# Reshaping a minibinder for a Methylovulum DUF6156 protein

The target is a DUF6156 family protein from Methylovulum, or possibly one domain of it: MNDKPLMNDTTARYFLSYSSVKLPLKLVNEITEADLNYRNFYYRGYYDAAGQLLHCQKIVYNEEASEHHYRYDENGMLVWAQISEDDEVREIDL

The starting design is a 90-residue minibinder: NEEIEEEIEGLSEAGKAAVEDGKIILQEALLEFAANPSLKAKKKAARRSLKELKLTVKAIKKANLEQSEKNIAIRIVRGYEKQVEALLAQ

The two are predicted to dock like this:
Amino acid sequence: MNDKPLMNDTTARYFLSYSSVKLPLKLVNEITEADLNYRNFYYRGYYDAAGQLLHCQKIVYNEEASEHHYRYDENGMLVWAQISEDDEVREIDL
Amino acid sequence: NEEIEEEIEGLSEAGKAAVEDGKIILQEALLEFAANPSLKAKKKAARRSLKELKLTVKAIKKANLEQSEKNIAIRIVRGYEKQVEALLAQ
């Protein structure tokens, strides 16, 4: 239902890269908003209070190149992911 | 290598950032290539990275930088392109 449904009321965090292709992505090399002035490639991530990555976007020249959404069970295990890239959307049930 | 790192150190902050963007793209390409299970997936990721490196070169050409600095940065990033092209050739 909700177009921005994930209740990540939190401030976005920004990162230069990721360290593994396993899901959920592990974003690394955190930077500040001031650092964005020098970057054309970065990741914007949103975390819940438990520190789990709920949603992230790869930004390329101020445009979203891809987007990941994640859902976890009550034990913190990833149970669902959605990946949007190049006009393709795929869902992964775990 | 050491010689390339010295050249990078001599660039302006904007030039360093552009080269670092290229270096990160290459690192992700290598990670994706090693980790993806099929050749099709490996090459798809590599093609995306190559496109991003070409955008980086294009951005350097348009930047407000001295031409000598642009030449250095472009050469370095094109070296990264060659590495990604080698992945695609496998």
């Amino acid at each position: 239902m909700n177009d921005k449904p994930l209740m990540n009321d939190t401030t976005a965090r920004y990162f230069l890269s990721y360290s593994s292709v396993k899901l959920p992505l592990k974003l690394v090399n955190e930077i500040t908003e001031a650092d964005l002035n020098y970057r054309n490639f970065y990741y914007r991530g949103y975390y819940d209070a438990a520190g789990q990555l709920l949603h992230c976007q790869k930004i390329v020249y101020n445009e979203e190149a891809s987007e990941h959404h994640y859902r976890y069970d009550e034990n913190g295990m990833l149970v669902w992911a959605q990946i949007s890239e190049d006009d393709e959307v795929r869902e992964i049930d775990l | 290598n050491e010689e390339i790192e010295e050249e990078i150190e001599g660039l302006s902050e904007a030039g360093k950032a552009a080269v670092e963007d290229g270096k990160i793209i290459l690192q992700e390409a290598l990670l994706e290539f090693a980790a993806n299970p099929s050749l099709k997936a490996k090459k798809k990721a590599a093609r995306r990275s190559l496109k991003e490196l070409k955008l980086t070169v294009k951005a350097i050409k348009k930047a407000n930088l001295e031409q000598s600095e642009k030449n250095i940065a472009i050469r370095i990033v094109r070296g990264y392109e060659k590495q990604v092209e080698a992945l695609l050739a496998q």

The site spans target strands carrying Leu16, Ser17, Tyr18, Phe41 and Tyr43, and loops carrying Val21, Tyr38, Arg39 and Tyr61. The binder's helix 2 lies across most of this surface, while helix 3 meets target Phe41, Lys58, Tyr61 and Glu85.

All structures and binding outcomes here are computed, not measured. Each variant is built on the running best and compared with it.

## Around the rim

Suppose the starting design acquires K44M: which way does binding move?

Prediction: Sharply downward. Binder Lys44, on helix 3, only grazes target Glu88, yet with methionine there the binder cannot be placed reliably. Losing a positive charge near an acidic residue may matter, but so faint a contact hardly explains the size of the drop.

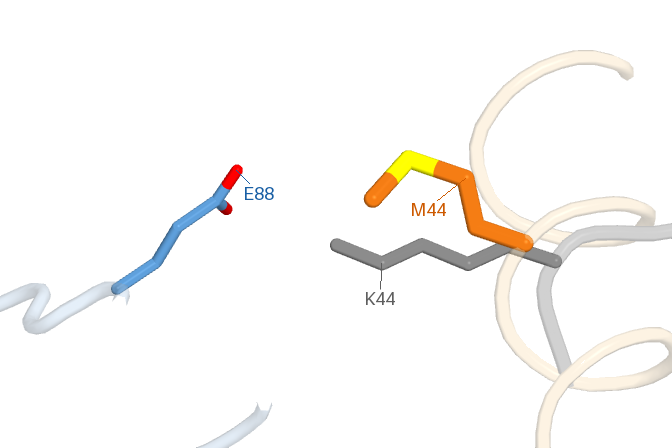
K44M beside target Glu88, with the old side chain in gray, the new one in orange and the target in blue. These views use one predicted model apiece and draw its polar contacts as dashes; some don't hold up in repeat predictions, and the text doesn't count them.

Could L31Q/T56W give the binder a tighter hold?

Prediction: No, a far looser one. On helix 2, binder Leu31 rests against target Tyr18, Ser19 and Ser20, while Thr56 on helix 3 just brushes target Phe41 and Tyr61. The variant has no dependable bound structure. Polar glutamine may pack poorly, or tryptophan may crowd the interface; their effects cannot be separated.

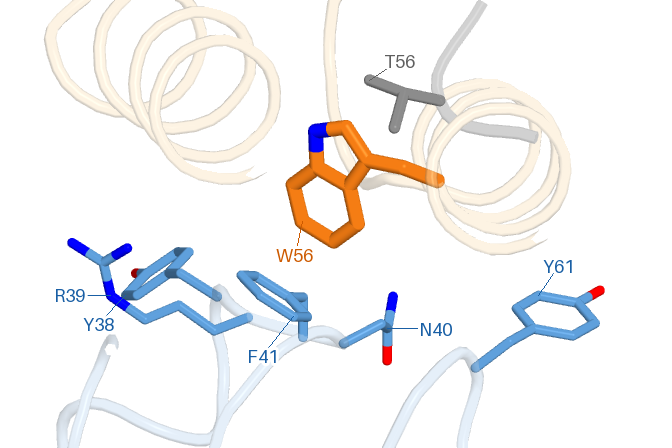
T56W with target Tyr38, Arg39, Asn40, Phe41 and Tyr61.

What's the call on N36L: keep, cut or indifferent?

Prediction: Keep; binding improves. Asn36, in a binder loop, has no lasting contact with the target, whereas leucine just reaches target Val21. A nonpolar side chain plausibly suits that hydrophobic neighbor better than an amide does, though the contact is light. N36L joins the running best.

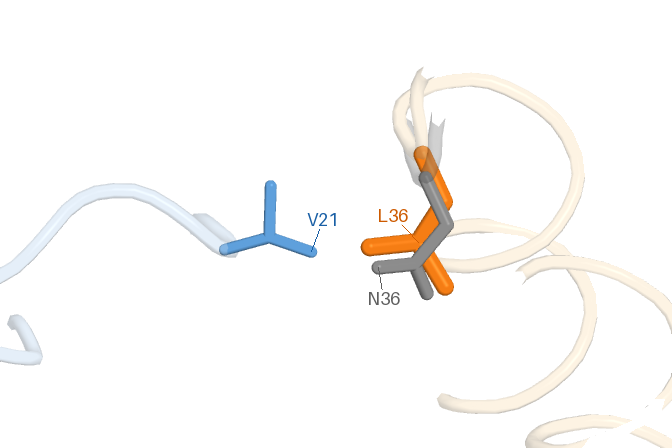
N36L beside target Val21.

## Helix 2 and its neighbors

Can I order E28D without worrying about losing binding?

Prediction: No, binding likely drops steeply. Binder Glu28, midway along helix 2, hydrogen-bonds to target Ser17 and Tyr43 and leans on Tyr18. Aspartate keeps the Ser17 and Tyr18 contacts but loses Tyr43, and binder Leu31 slips off target Ser19. The charge is unchanged, so glutamate's extra carbon of reach is probably what counts.

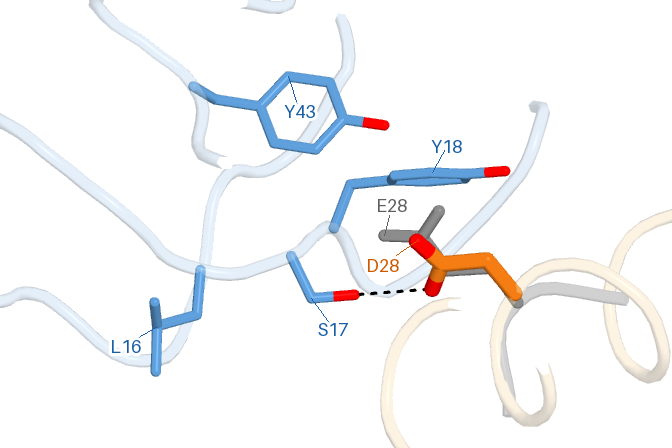
E28D among target Leu16, Ser17, Tyr18 and Tyr43.

Would K23S hurt how this binder sticks?

Prediction: No, likely no real effect. Neither lysine nor serine at this helix 2 position makes a stable contact with the target, which fits the flat result. The running best keeps Lys23.

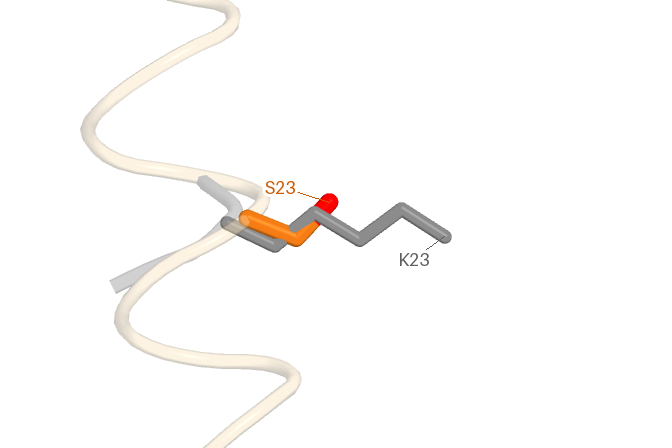
K23S, with no target residue near enough to draw.

How would you describe the impact of E20Y/A35V?

Prediction: Strongly negative. Binder Glu20 forms a salt bridge with target Arg39, which the neutral tyrosine merely skims. Farther along helix 2, Val35 sits against target Val21 as alanine did.

Other binder residues let go too: Glu13 of target Tyr38, Glu28 of target Ser17, and Leu31 of target Ser19. The missing charge pair or the bulkier valine could be unsettling the whole helix.

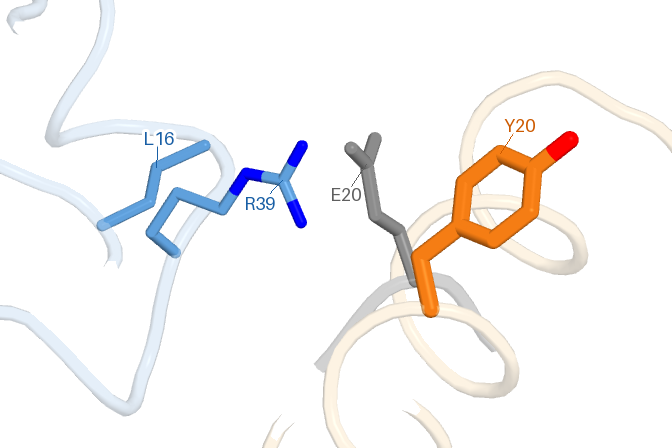
E20Y with target Leu16 and Arg39.

If the running best picks up D21L, where does binding go?

Prediction: Far downward. Binder Asp21 does several jobs from helix 2: it pairs with the charge of target Arg39, hydrogen-bonds to the Asn40 backbone and nestles against Phe41. With leucine, no convincing complex emerges. Leucine can supply neither polar interaction, which likely explains the loss.

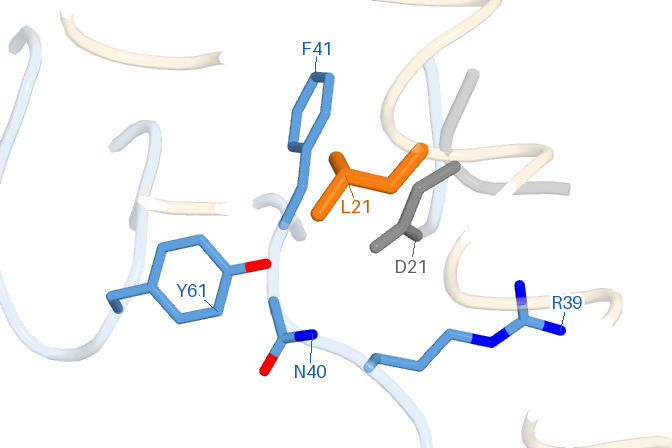
D21L with target Arg39, Asn40, Phe41 and Tyr61.

Could A17E/A59R tighten the binder's grip?

Prediction: No, it loosens greatly. Binder position 17, on helix 2, still meets target Tyr38, and position 59, on helix 3, still meets target Tyr61. Elsewhere, binder Glu13 and Glu20 lose their packing against target Tyr38 and Arg39, and binder Asp21 loses its bond to the target Asn40 backbone.

A new salt bridge from binder Lys44 to target Glu88 does not compensate. One or both of the longer side chains may be nudging the binder out of place.

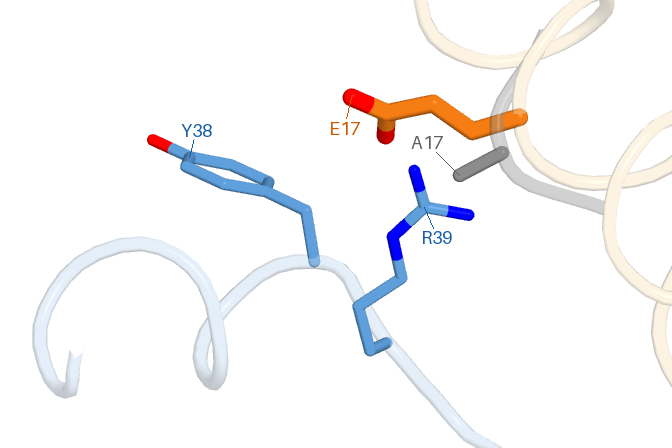
A17E beside target Tyr38 and Arg39.

## Across both helices

Keep, cut or indifferent: where does T56R land?

Prediction: Cut; binding worsens badly. Binder Thr56 lies just within reach of target Phe41 and Tyr61, and arginine leaves the binder without a reliable placement. The earlier variant containing Trp56 behaves the same way, suggesting little room for a large side chain.

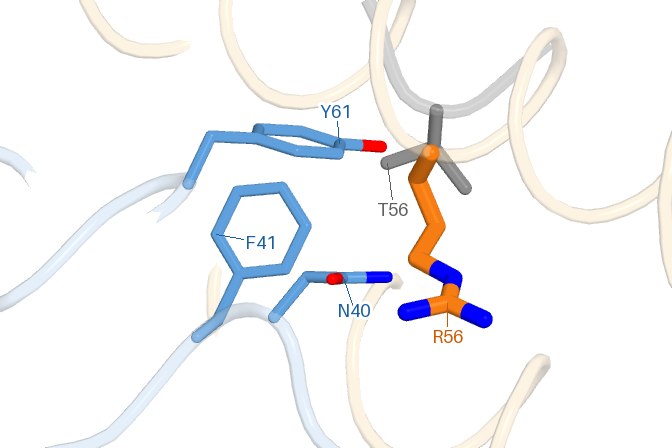
T56R with target Asn40, Phe41 and Tyr61.

Is E20W/L36V safe to order without losing binding?

Prediction: No, expect a large drop. Binder Trp20 trades the salt bridge with target Arg39 for contact with Leu16, while the shorter Val36 in the binder loop no longer reaches target Val21. The binder also loses Glu13's packing and its hydrogen bonds to target Asn40 and Ser17, though its Arg48 gains a salt bridge with target Asp86.

Both variants with an aromatic at position 20 fare poorly, hinting that the charge pair matters, but each carries a second change.

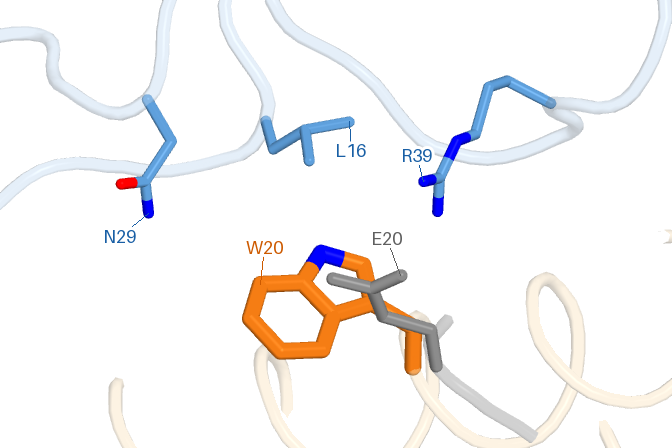
E20W with target Leu16, Asn29 and Arg39.

Would E13Y/E32F hurt binding?

Prediction: Yes, severely. Toward opposite ends of helix 2, binder Glu13 lies against target Tyr38 and binder Glu32 hydrogen-bonds to target Tyr18. With both made aromatic, the bound arrangement becomes uncertain. Phenylalanine cannot make that hydrogen bond, but either change could be responsible.

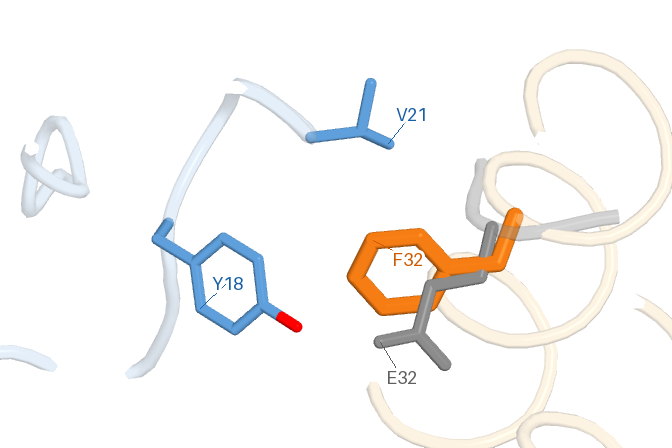
E32F beside target Tyr18 and Val21.

## Against the target's tyrosines

What is the impact of L55V on binding?

Prediction: Negative, most likely. On binder helix 3, both leucine and valine press against target Tyr61, but binder Glu28 loses its hydrogen bond to target Ser17. Valine branches close to the backbone and suits helices less well, so it may shift how the binder sits. The local contact alone doesn't explain the result.

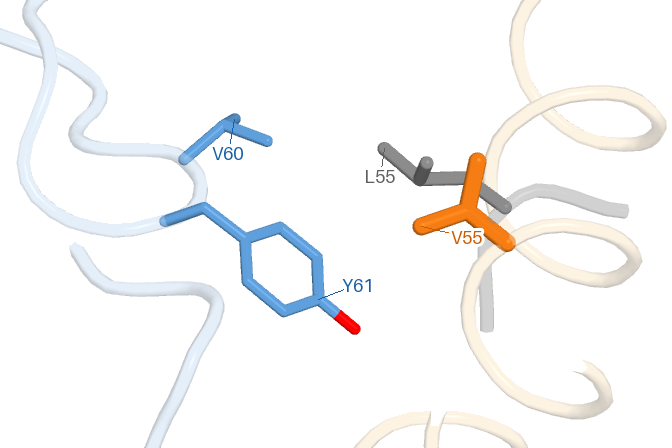
L55V with target Val60 and Tyr61.

Say the running best acquires A14E: which direction does binding take?

Prediction: Upward, most likely. Binder Ala14, early in helix 2, scarcely reaches target Tyr38, while glutamate settles against it. The longer side chain probably gives the aromatic ring more surface to rest on. A14E is carried forward alongside N36L.

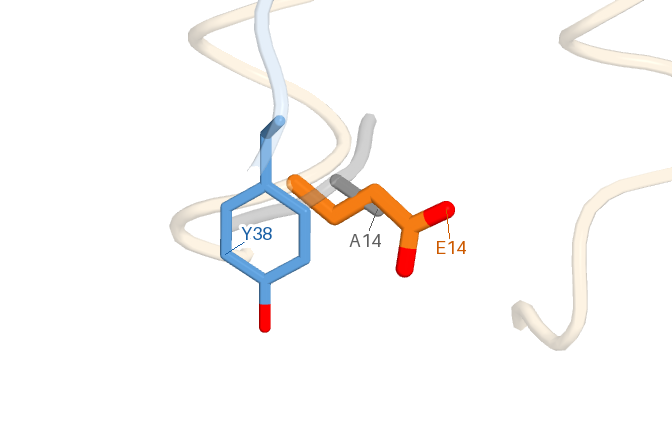
A14E beside target Tyr38.

Could L31V strengthen the hold on the target?

Prediction: No, it weakens. Binder Leu31 spans target Tyr18, Ser19 and Ser20, but valine manages only a glancing touch on Ser19. It appears too short to cover this patch, and Leu31 stays.

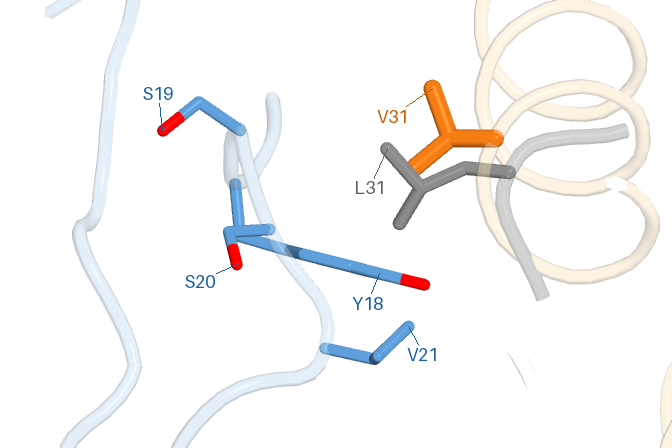
L31V with target Tyr18, Ser19, Ser20 and Val21.

Give me a call on L31M/A59H: keep, cut or indifferent?

Prediction: Keep; binding improves. Binder Met31 covers target Tyr18, Ser19 and Ser20 as leucine did, and binder His59 takes over alanine's contact with target Tyr61. Flexible methionine may fit more snugly, or the histidine ring may offer the tyrosine more surface. The partners are unchanged, and neither change can take the credit alone. Both enter the running best.

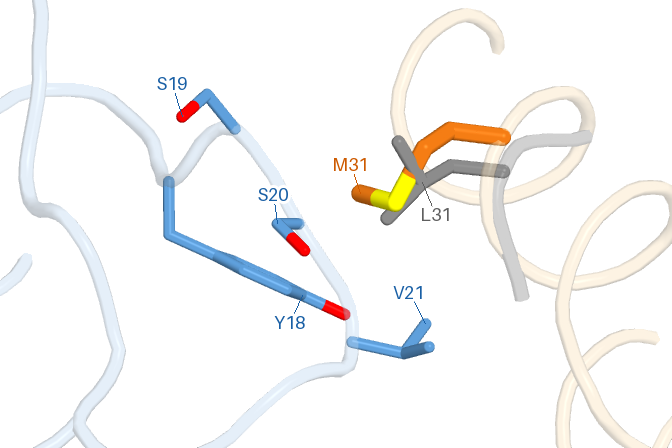
L31M with target Tyr18, Ser19, Ser20 and Val21.

Can I order L55E without giving up binding?

Prediction: Yes, binding should hold steady. Binder Glu55 keeps the backbone hydrogen bond with target Tyr61 but gives up leucine's packing there. Meanwhile, binder His59 gains a hydrogen bond to target Asn40, which may offset the loss. With no clear gain, Leu55 stays.

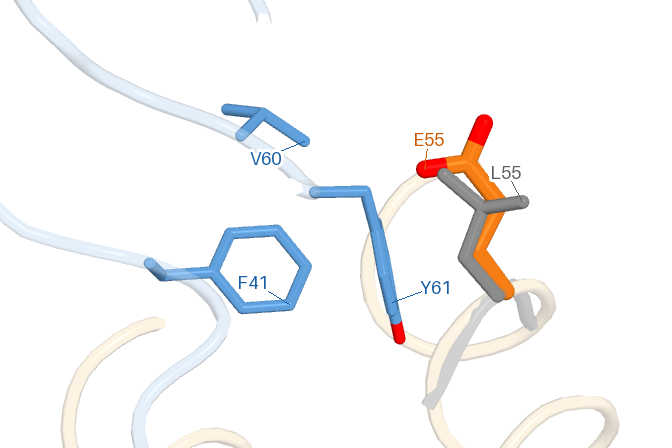
L55E with target Phe41, Val60 and Tyr61.

## The whole interface

The best design overall carries A14E/L31M/N36L/A59H and is predicted to bind far better than the start: NEEIEEEIEGLSEEGKAAVEDGKIILQEALMEFAALPSLKAKKKAARRSLKELKLTVKHIKKANLEQSEKNIAIRIVRGYEKQVEALLAQ

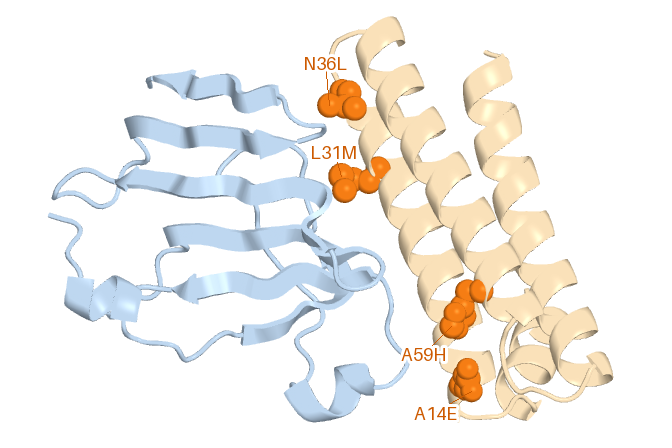
The final complex, with the target in pale blue, the binder in pale orange and the side chains that differ from the start as orange spheres.

The predictions favor a binder anchored by acidic side chains along helix 2. Binder Asp21 engages target Arg39 and the Asn40 backbone, and binder Glu28 needs its full length to reach both Ser17 and Tyr43 on the target. Binder Glu20 and Glu32, facing target Arg39 and Tyr18, also look worth keeping, though that evidence comes from paired changes.

Around those anchors, they favor side chains long enough to pack: binder Glu14 against target Tyr38, binder Leu36 against target Val21, and leucine or methionine at binder position 31 across target Tyr18 to Ser20. Met31 is favored together with His59, which faces target Tyr61. Binder position 55 accepts leucine or glutamate better than valine. Binder Ile24 and Ile25 add hydrophobic packing, and Arg48 and Glu52 add salt bridges, although no variant tests them.

The predictions argue against shortening binder residues 28 or 31, replacing the interface's acidic residues with hydrophobic or aromatic ones, putting a large side chain at position 56, or swapping Lys44 for methionine.